Scientist: How does a small helical protein cover exposed hydrophobic side chains while satisfying the charges around them? That is the problem at this site on a Dabb family protein from Flavobacteriaceae.

The target is: MKVDSNNFEPTFVHNVYFWLKNPNSEDDKKVFKTSLRKFLDASKYANTNFIGVAPNATRDVVDGSFTFSLLVSFTSVENQQKYQDEEAHLTFIEESAHLWDKVVVYDSTTI

The starting minibinder is: MFEELGFTEEQRREYERHPELFREMVREFRRTGSVGLVFRRLIRRVRSDEDRRALLAMVAYARYMKRQARRAQ

A model of the two together, with the target as the first chain:
């Protein structure tokens, strides 16, 4: 099924989970969130985005160990690749990488 | 090799502190032309402060190479 230019559905979803070195530091969280939001607002290629935190989960299957999650959708694999090389993305790395403990990426394409 | 790549003195010192991971990152960047693809392939290797410094040095290297390519035009 082909998505036309006026009714795009995501064909590629980029999920990123960040563990911060100091996950209880309000200052570190503010720096991280501000930098990430600035990047996403400047991006020319991200279709939609969501920045989240682990919910207050009680079920064993729910892994709530991360500090922040990011979901970004794209209308094409090409746009995801361009997104990764945007100047704003490099700036986000420069501004925030000192805060990271671990970063895990799960990319997926539509079925 | 640093002078040929146009590294600054600061970038050279970072490379010498983290030669394995930084070299892998630079090699991958040279192969692909893409910081994003380097990040995607190697970010799971970035855990220590030393690894994070290697990532930042690679970003600085990529920006330098972009400037050199524009000047060659």
């Amino acid at each position: 099924m082909k998505v036309d230019s006026n009714n795009f559905e995501p064909t590629f979803v980029h999920n990123v989970y960040f563990w911060l070195k100091n996950p209880n530091s309000e200052d570190d969280k503010k720096v991280f969130k501000t930098s990430l939001r600035k990047f996403l607002d400047a991006s020319k290629y991200a279709n939609t985005n969501f920045i989240g935190v682990a919910p207050n989960a009680t079920r064993d299957v729910v892994d709530g160990s991360f500090t922040f999650s990011l979901l970004v959708s794209f209308t094409s694999v090409e746009n995801q690749q361009k997104y990764q090389d945007e100047e704003a993305h490099l700036t986000f790395i420069e501004e925030s990488a000192h805060l990271w403990d671990k970063v895990v990426v799960y990319d997926s394409t539509t079925i | 090799m640093f002078e040929e790549l146009g590294f600054t003195e600061e970038q050279r010192r970072e490379y010498e502190r983290h030669p394995e991971l930084f070299r892998e990152m630079v090699r991958e960047f040279r192969r692909t032309g893409s910081v994003g693809l380097v990040f995607r392939r190697l970010i799971r290797r970035v855990r220590s402060d030393e690894d994070r410094r290697a990532l930042l040095a690679m970003v600085a290297y990529a920006r330098y190479m972009k400037r050199q390519a524009r000047r060659a035009q």

Colleague: All structures and outcomes here are computed, not measured. The target offers Leu90, Ile93 and Trp100, bordered by acidic Asp85, Glu87 and Glu94 and basic Lys21. Every mutation is in the binder.

Scientist: Is Phe39Leu positive, negative or null for affinity?

Colleague: Positive, the predictions say, so it carries forward. Phe39 lies against target Ile93 and Trp100, whereas Leu39 only grazes Leu90. Binder Val35 loses Leu90, but Ile43 gains Ile93 and Arg44 gains Val105. The smaller side chain may let its helix settle closer.

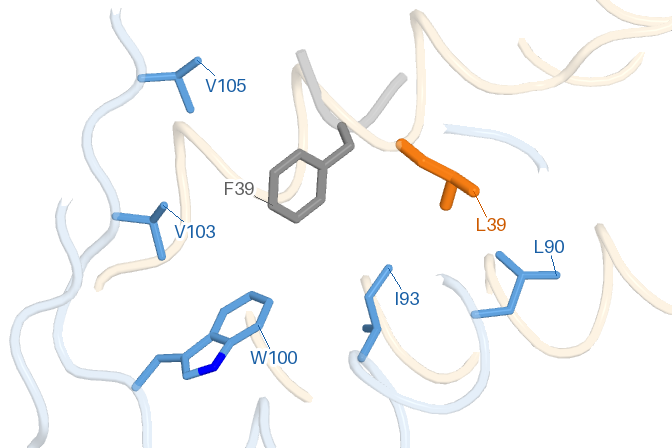
Phe39Leu near target Leu90, Ile93 and Trp100, with the old side chain gray, the new one orange and target residues blue. Here and below, any dashes link polar atoms that lie close in one sampled model; the text goes by what most predictions agree on, which may be fewer bonds.

Scientist: Does the binder bind better with Arg52Tyr?

Colleague: No, it is predicted to be far worse. Arg52 hydrogen-bonds to the backbone of target Trp100 and rests against Lys21, Ala97 and His98. With tyrosine, no reliable binding arrangement emerges. Perhaps a rigid ring cannot follow arginine's path.

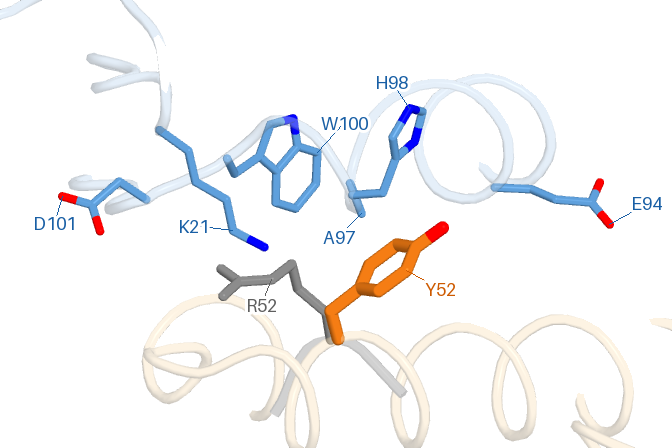
Arg52Tyr near target Lys21, Ala97, His98 and Trp100.

Scientist: How would it fare with Arg40Glu + Ala54Leu?

Colleague: Likely better than the best design so far, and both stay. Position 40 trades a salt bridge with target Asp107 for contact with Gln84, leaving two negative charges close together. Position 54 makes no lasting contact either way. The contacts don't readily explain the gain.

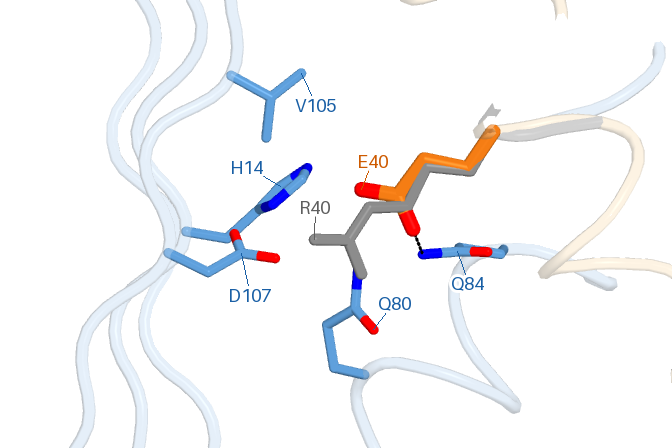
Arg40Glu near target Gln84 and Asp107.

Scientist: Is Val35Ala + Lys66Arg a stronger or weaker binder?

Colleague: Much weaker, as modelled. Yet Ala35 keeps the backbone hydrogen bond to target Asp85, Arg66 keeps lysine's bonds to Asp85 and Glu87, and binder Leu39 gains Ile93. Nothing there accounts for the drop.

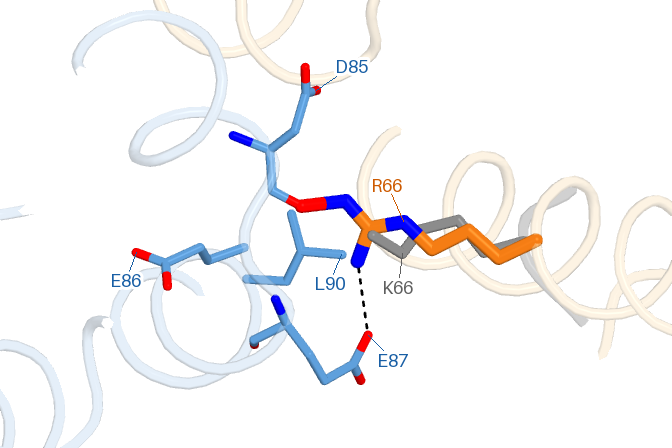
Lys66Arg near target Asp85 and Glu87.

Scientist: Does Glu40Asp + Arg52Asn make a better or worse binder?

Colleague: A worse one, by prediction. Asp40 hardly reaches target Gln84. Asn52 hydrogen-bonds to the Ala97 and Trp100 backbones but loses arginine's packing, and binder Leu56 loses Ile93. Both side chains are shorter, so either may lack reach.

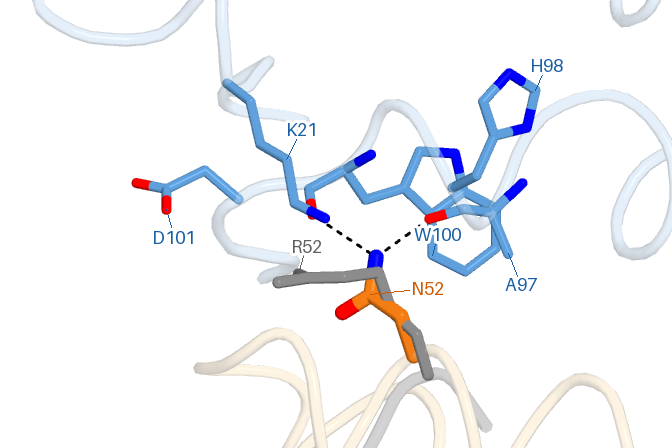
Arg52Asn near target Ala97, His98 and Trp100.

Scientist: How do you rate Glu40Leu + Arg63Trp for affinity?

Colleague: Most likely strongly negative, with no dependable placement on the target. Glu40's contact with Gln84 is at stake, as are Arg63's salt bridges to Glu87 and Glu94 and its hydrogen bond to Thr91. Tryptophan cannot supply that charge, though either mutation could be responsible.

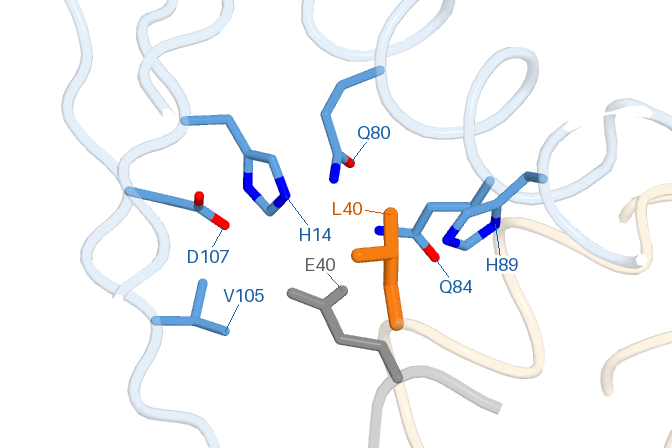
Glu40Leu, laid onto the earlier design's pose, near target Gln84 and Asp107.

Scientist: Does Leu55Phe improve binding?

Colleague: No, the prediction is far worse. Phenylalanine still meets target Ile93 and Trp100, but binder Arg44 loses Val105, Leu56 loses Ile93 and Val59 loses Leu90. The larger ring plausibly props the surfaces apart.

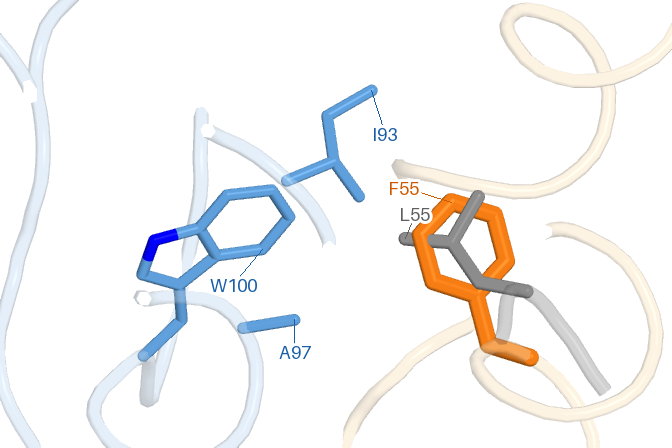
Leu55Phe near target Ile93, Ala97 and Trp100.

Scientist: How would Leu39Ile + Met58Val + Ala60Lys compare?

Colleague: Likely better, and all three carry forward. Ile39 brushes target Ile93 as well as Leu90, position 58 stays out of steady contact, and Lys60 newly grazes Glu94. A positive charge suits that acidic edge, but these small changes single out no cause.

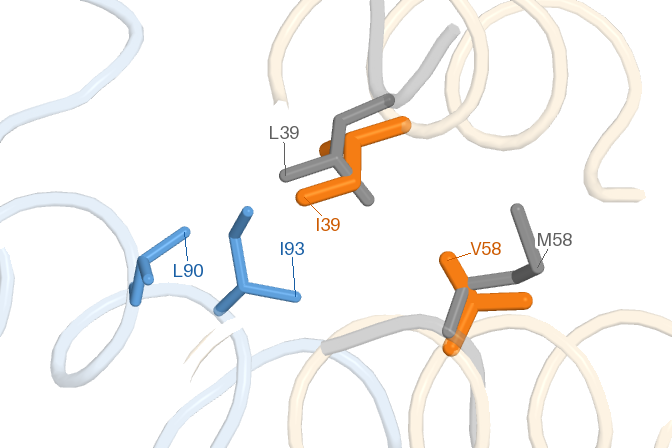
Leu39Ile and Met58Val near target Leu90 and Ile93.

Scientist: Is Leu37Gly + Arg53Asp stronger or weaker?

Colleague: Stronger in the predictions, making it the best design so far. Neither position holds a contact before or after. Binder Glu40 picks up packing against target Gln84 while Arg52 loses Ala97, so the effect seems indirect.

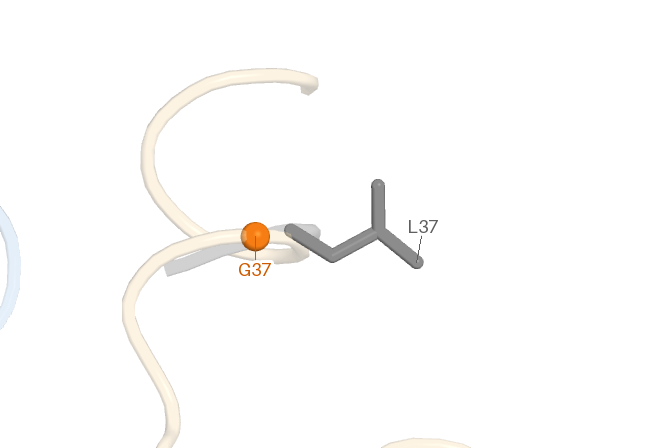
Leu37Gly, with no target residue close enough to draw.

Scientist: What is your assessment of Ile43Val + Arg52Ser?

Colleague: A much worse binder, as computed. Val43 keeps target Trp100 and Val103 but misses Ile93. Ser52 bonds to the backbone of Ala97 instead of Trp100 and leaves His98. Binder Lys66 also loses its Glu87 salt bridge. Shortening both side chains may loosen the whole fit.

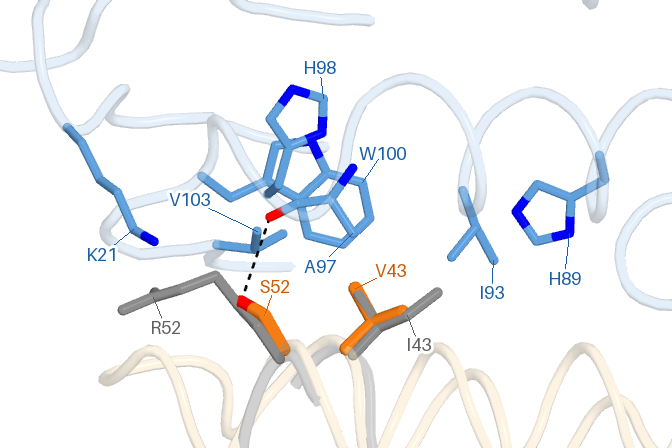
Ile43Val and Arg52Ser near target Ile93, Ala97, Trp100 and Val103.

Scientist: Is Arg47Asn + Arg52Lys + Leu55Met positive, negative or null?

Colleague: Strongly negative for predicted affinity. Lys52 keeps the backbone bond to target Trp100, but Asn47 leaves Lys102, and Met55 only skims Ile93 and Trp100, where leucine sits firmly. Binder positions 40, 43 and 44 also lose contacts, which new ones at 35 and 53 apparently fail to offset.

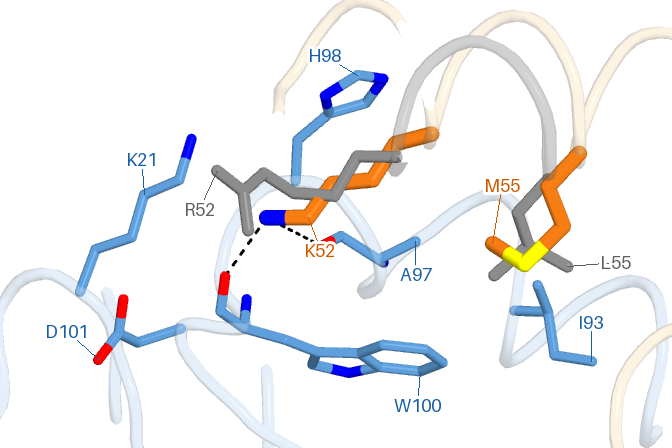
Arg52Lys and Leu55Met near target Ile93, Ala97 and Trp100.

Scientist: Does it bind better with Arg47His + Arg52Met + Arg63Tyr?

Colleague: No, far worse is expected. His47 leaves target Lys102, and Met52 touches Ala97 without bonding to Trp100. Tyr63 lies against Glu87 and Leu90 but forms neither of arginine's salt bridges. Binder Arg70 now pairs with Glu87, seemingly too little to replace the lost polar contacts.

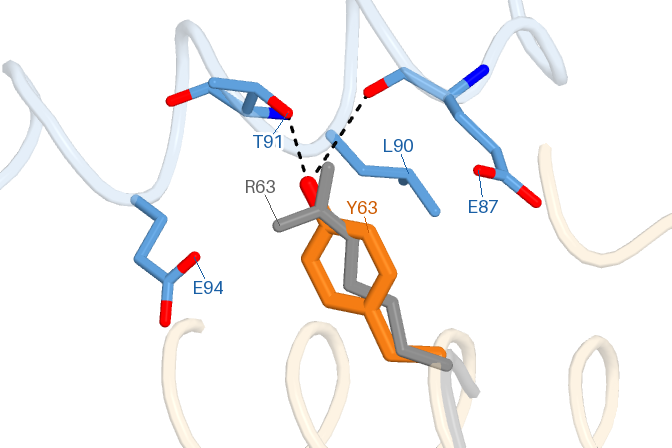
Arg63Tyr near target Glu87, Leu90, Thr91 and Glu94.

Scientist: Were it to carry Arg52Leu + Leu55Tyr, how would it fare?

Colleague: Likely far worse than the best design so far. Leu52 contacts target Ala97 and His98, but its side chain cannot hydrogen-bond to Trp100. Tyr55 keeps Ile93 and Trp100, while binder Gly36, Ile43 and Arg44 lose contacts. As with phenylalanine, a ring at 55 may crowd the interface.

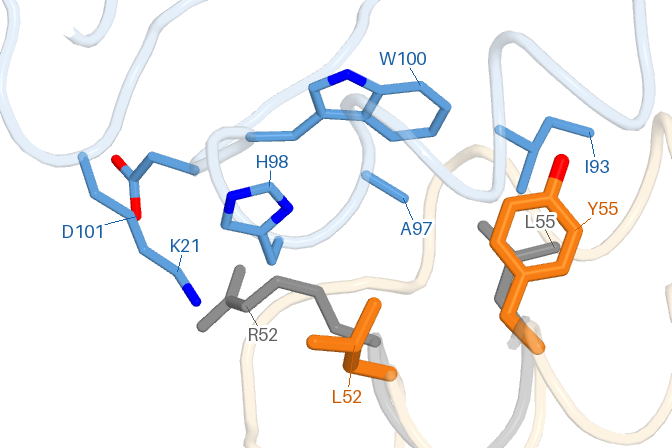
Arg52Leu and Leu55Tyr near target Ile93, Ala97, His98 and Trp100.

Scientist: Is Glu40Lys + Arg44Lys + Leu55Gln stronger or weaker?

Colleague: Much weaker, as modelled. The lysines give up target Gln84 and Val105, and Lys40 forms no steady pair with Asp107. Gln55 loses Trp100 and only brushes Ile93 and Ala97. A polar amide probably suits that greasy patch poorly, though the blame may be shared.

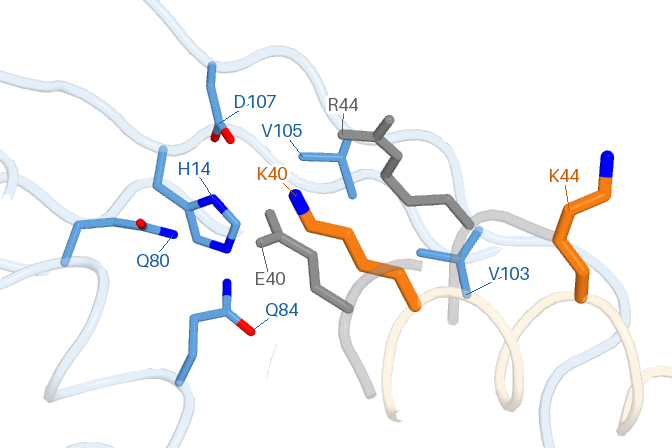
Glu40Lys and Arg44Lys near target Gln84, Val105 and Asp107.

Scientist: Would Arg44Ile + Lys66Arg make it better or worse?

Colleague: Better, by prediction, and both are kept. Ile44 preserves the contact with target Val105, now with a wholly hydrophobic side chain. Arg66 adds a salt bridge to Asp85 alongside that to Glu87. Either could help. Lys66Arg also appears in the weaker Val35Ala candidate, so Val35Ala may be the liability there, although the surrounding sequence differs.

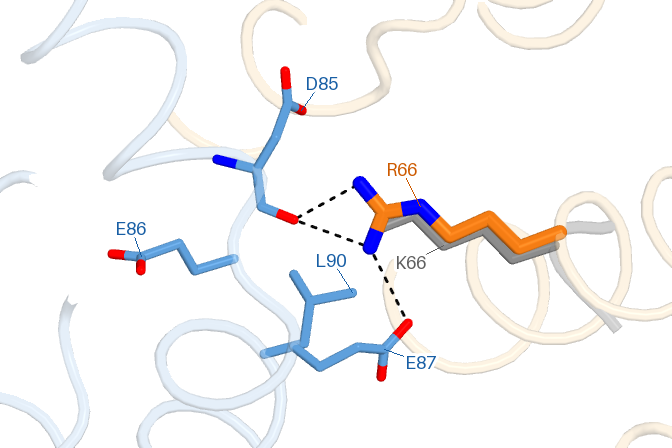
Lys66Arg near target Asp85 and Glu87.

Scientist: How do you rate Leu55Ala?

Colleague: Most likely strongly negative for affinity. Alanine loses target Ile93 and Trp100. Binder Ile39 and Val46 gain contacts with those two, but Ile43 loses Ile93 and Ile44 loses Val105. With rings also faring badly, this spot seems to need leucine's size and shape.

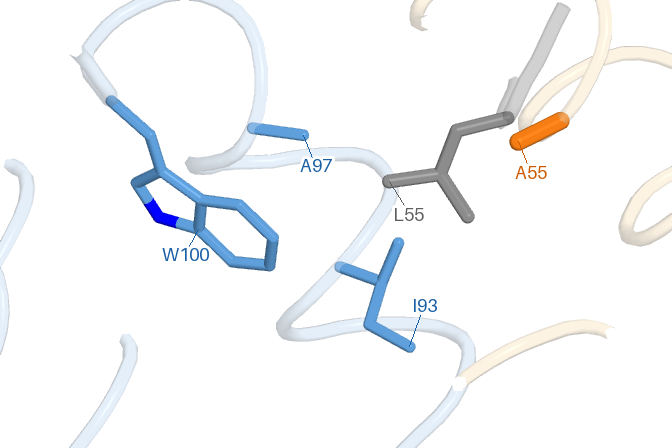
Leu55Ala near target Ile93, Ala97 and Trp100.

Scientist: Does it bind better with Ser34Gln + Arg52Lys?

Colleague: No, it is predicted to be about the same, so neither is adopted. Gln34 rests against target Asp85 in place of serine's hydrogen bond. Lys52 retains Ala97 and the Trp100 backbone bond but loses His98, and binder Asp49 loses its Lys21 salt bridge. Lysine thus looks tolerable at 52, suggesting that its earlier poor showing owes more to the accompanying mutations.

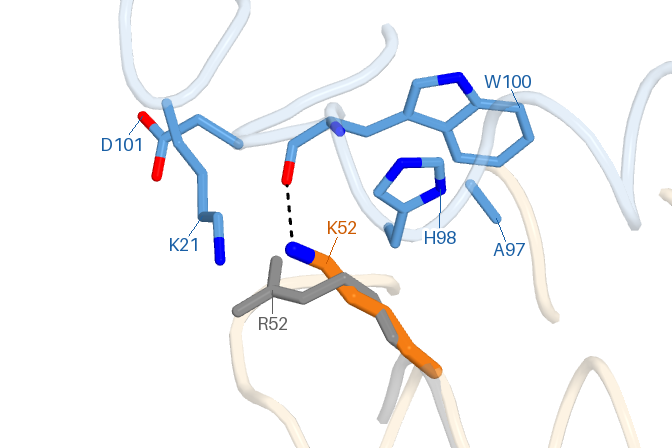
Arg52Lys near target Lys21, Ala97, His98 and Trp100.

Scientist: Which design is best overall?

Colleague: The Arg44Ile + Lys66Arg candidate, which also inherits Leu37Gly + Phe39Ile + Arg40Glu + Arg53Asp + Ala54Leu + Met58Val + Ala60Lys. It is predicted to bind far better than the start, with a confidently modelled interface.

Its sequence is: MFEELGFTEEQRREYERHPELFREMVREFRRTGSVGGVIERLIIRVRSDEDRDLLLAVVKYARYMRRQARRAQ

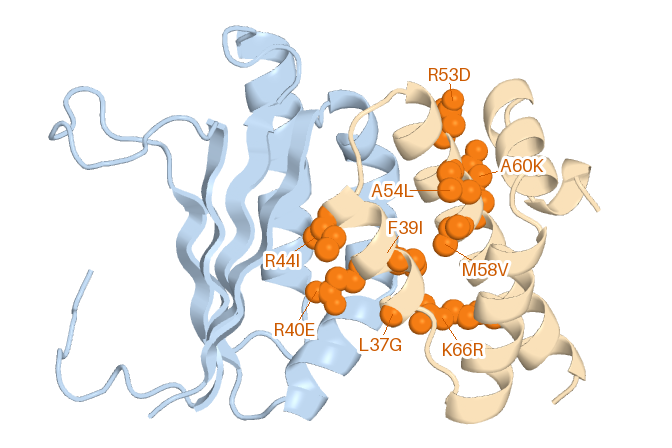
The final complex, with the target pale blue, the binder pale orange and side chains that differ from the start as orange spheres.

Scientist: What does this target want from a binder?

Colleague: The predictions favor aliphatic side chains over its hydrophobic patch: Leu55 and Ile43 against target Ile93 and Trp100, supported by Leu56 and Val59, with Ile44 on Val105 and leucine or isoleucine at 39.

Around that patch, they favor a long, basic side chain at 52 that reaches the target's Trp100 backbone, and arginines at 63 and 66 facing Asp85, Glu87 and Glu94. The best design also keeps binder residues 34 to 36 hydrogen-bonded to Asp85, Glu40 on Gln84, Arg47 on Lys102 and Asp49 paired with Lys21.

They disfavor a ring or alanine at 55 and tyrosine at 52. From combined mutations, and so less certainly, they also argue against methionine or glutamine at 55, short or hydrophobic residues at 52, and aromatics at 63.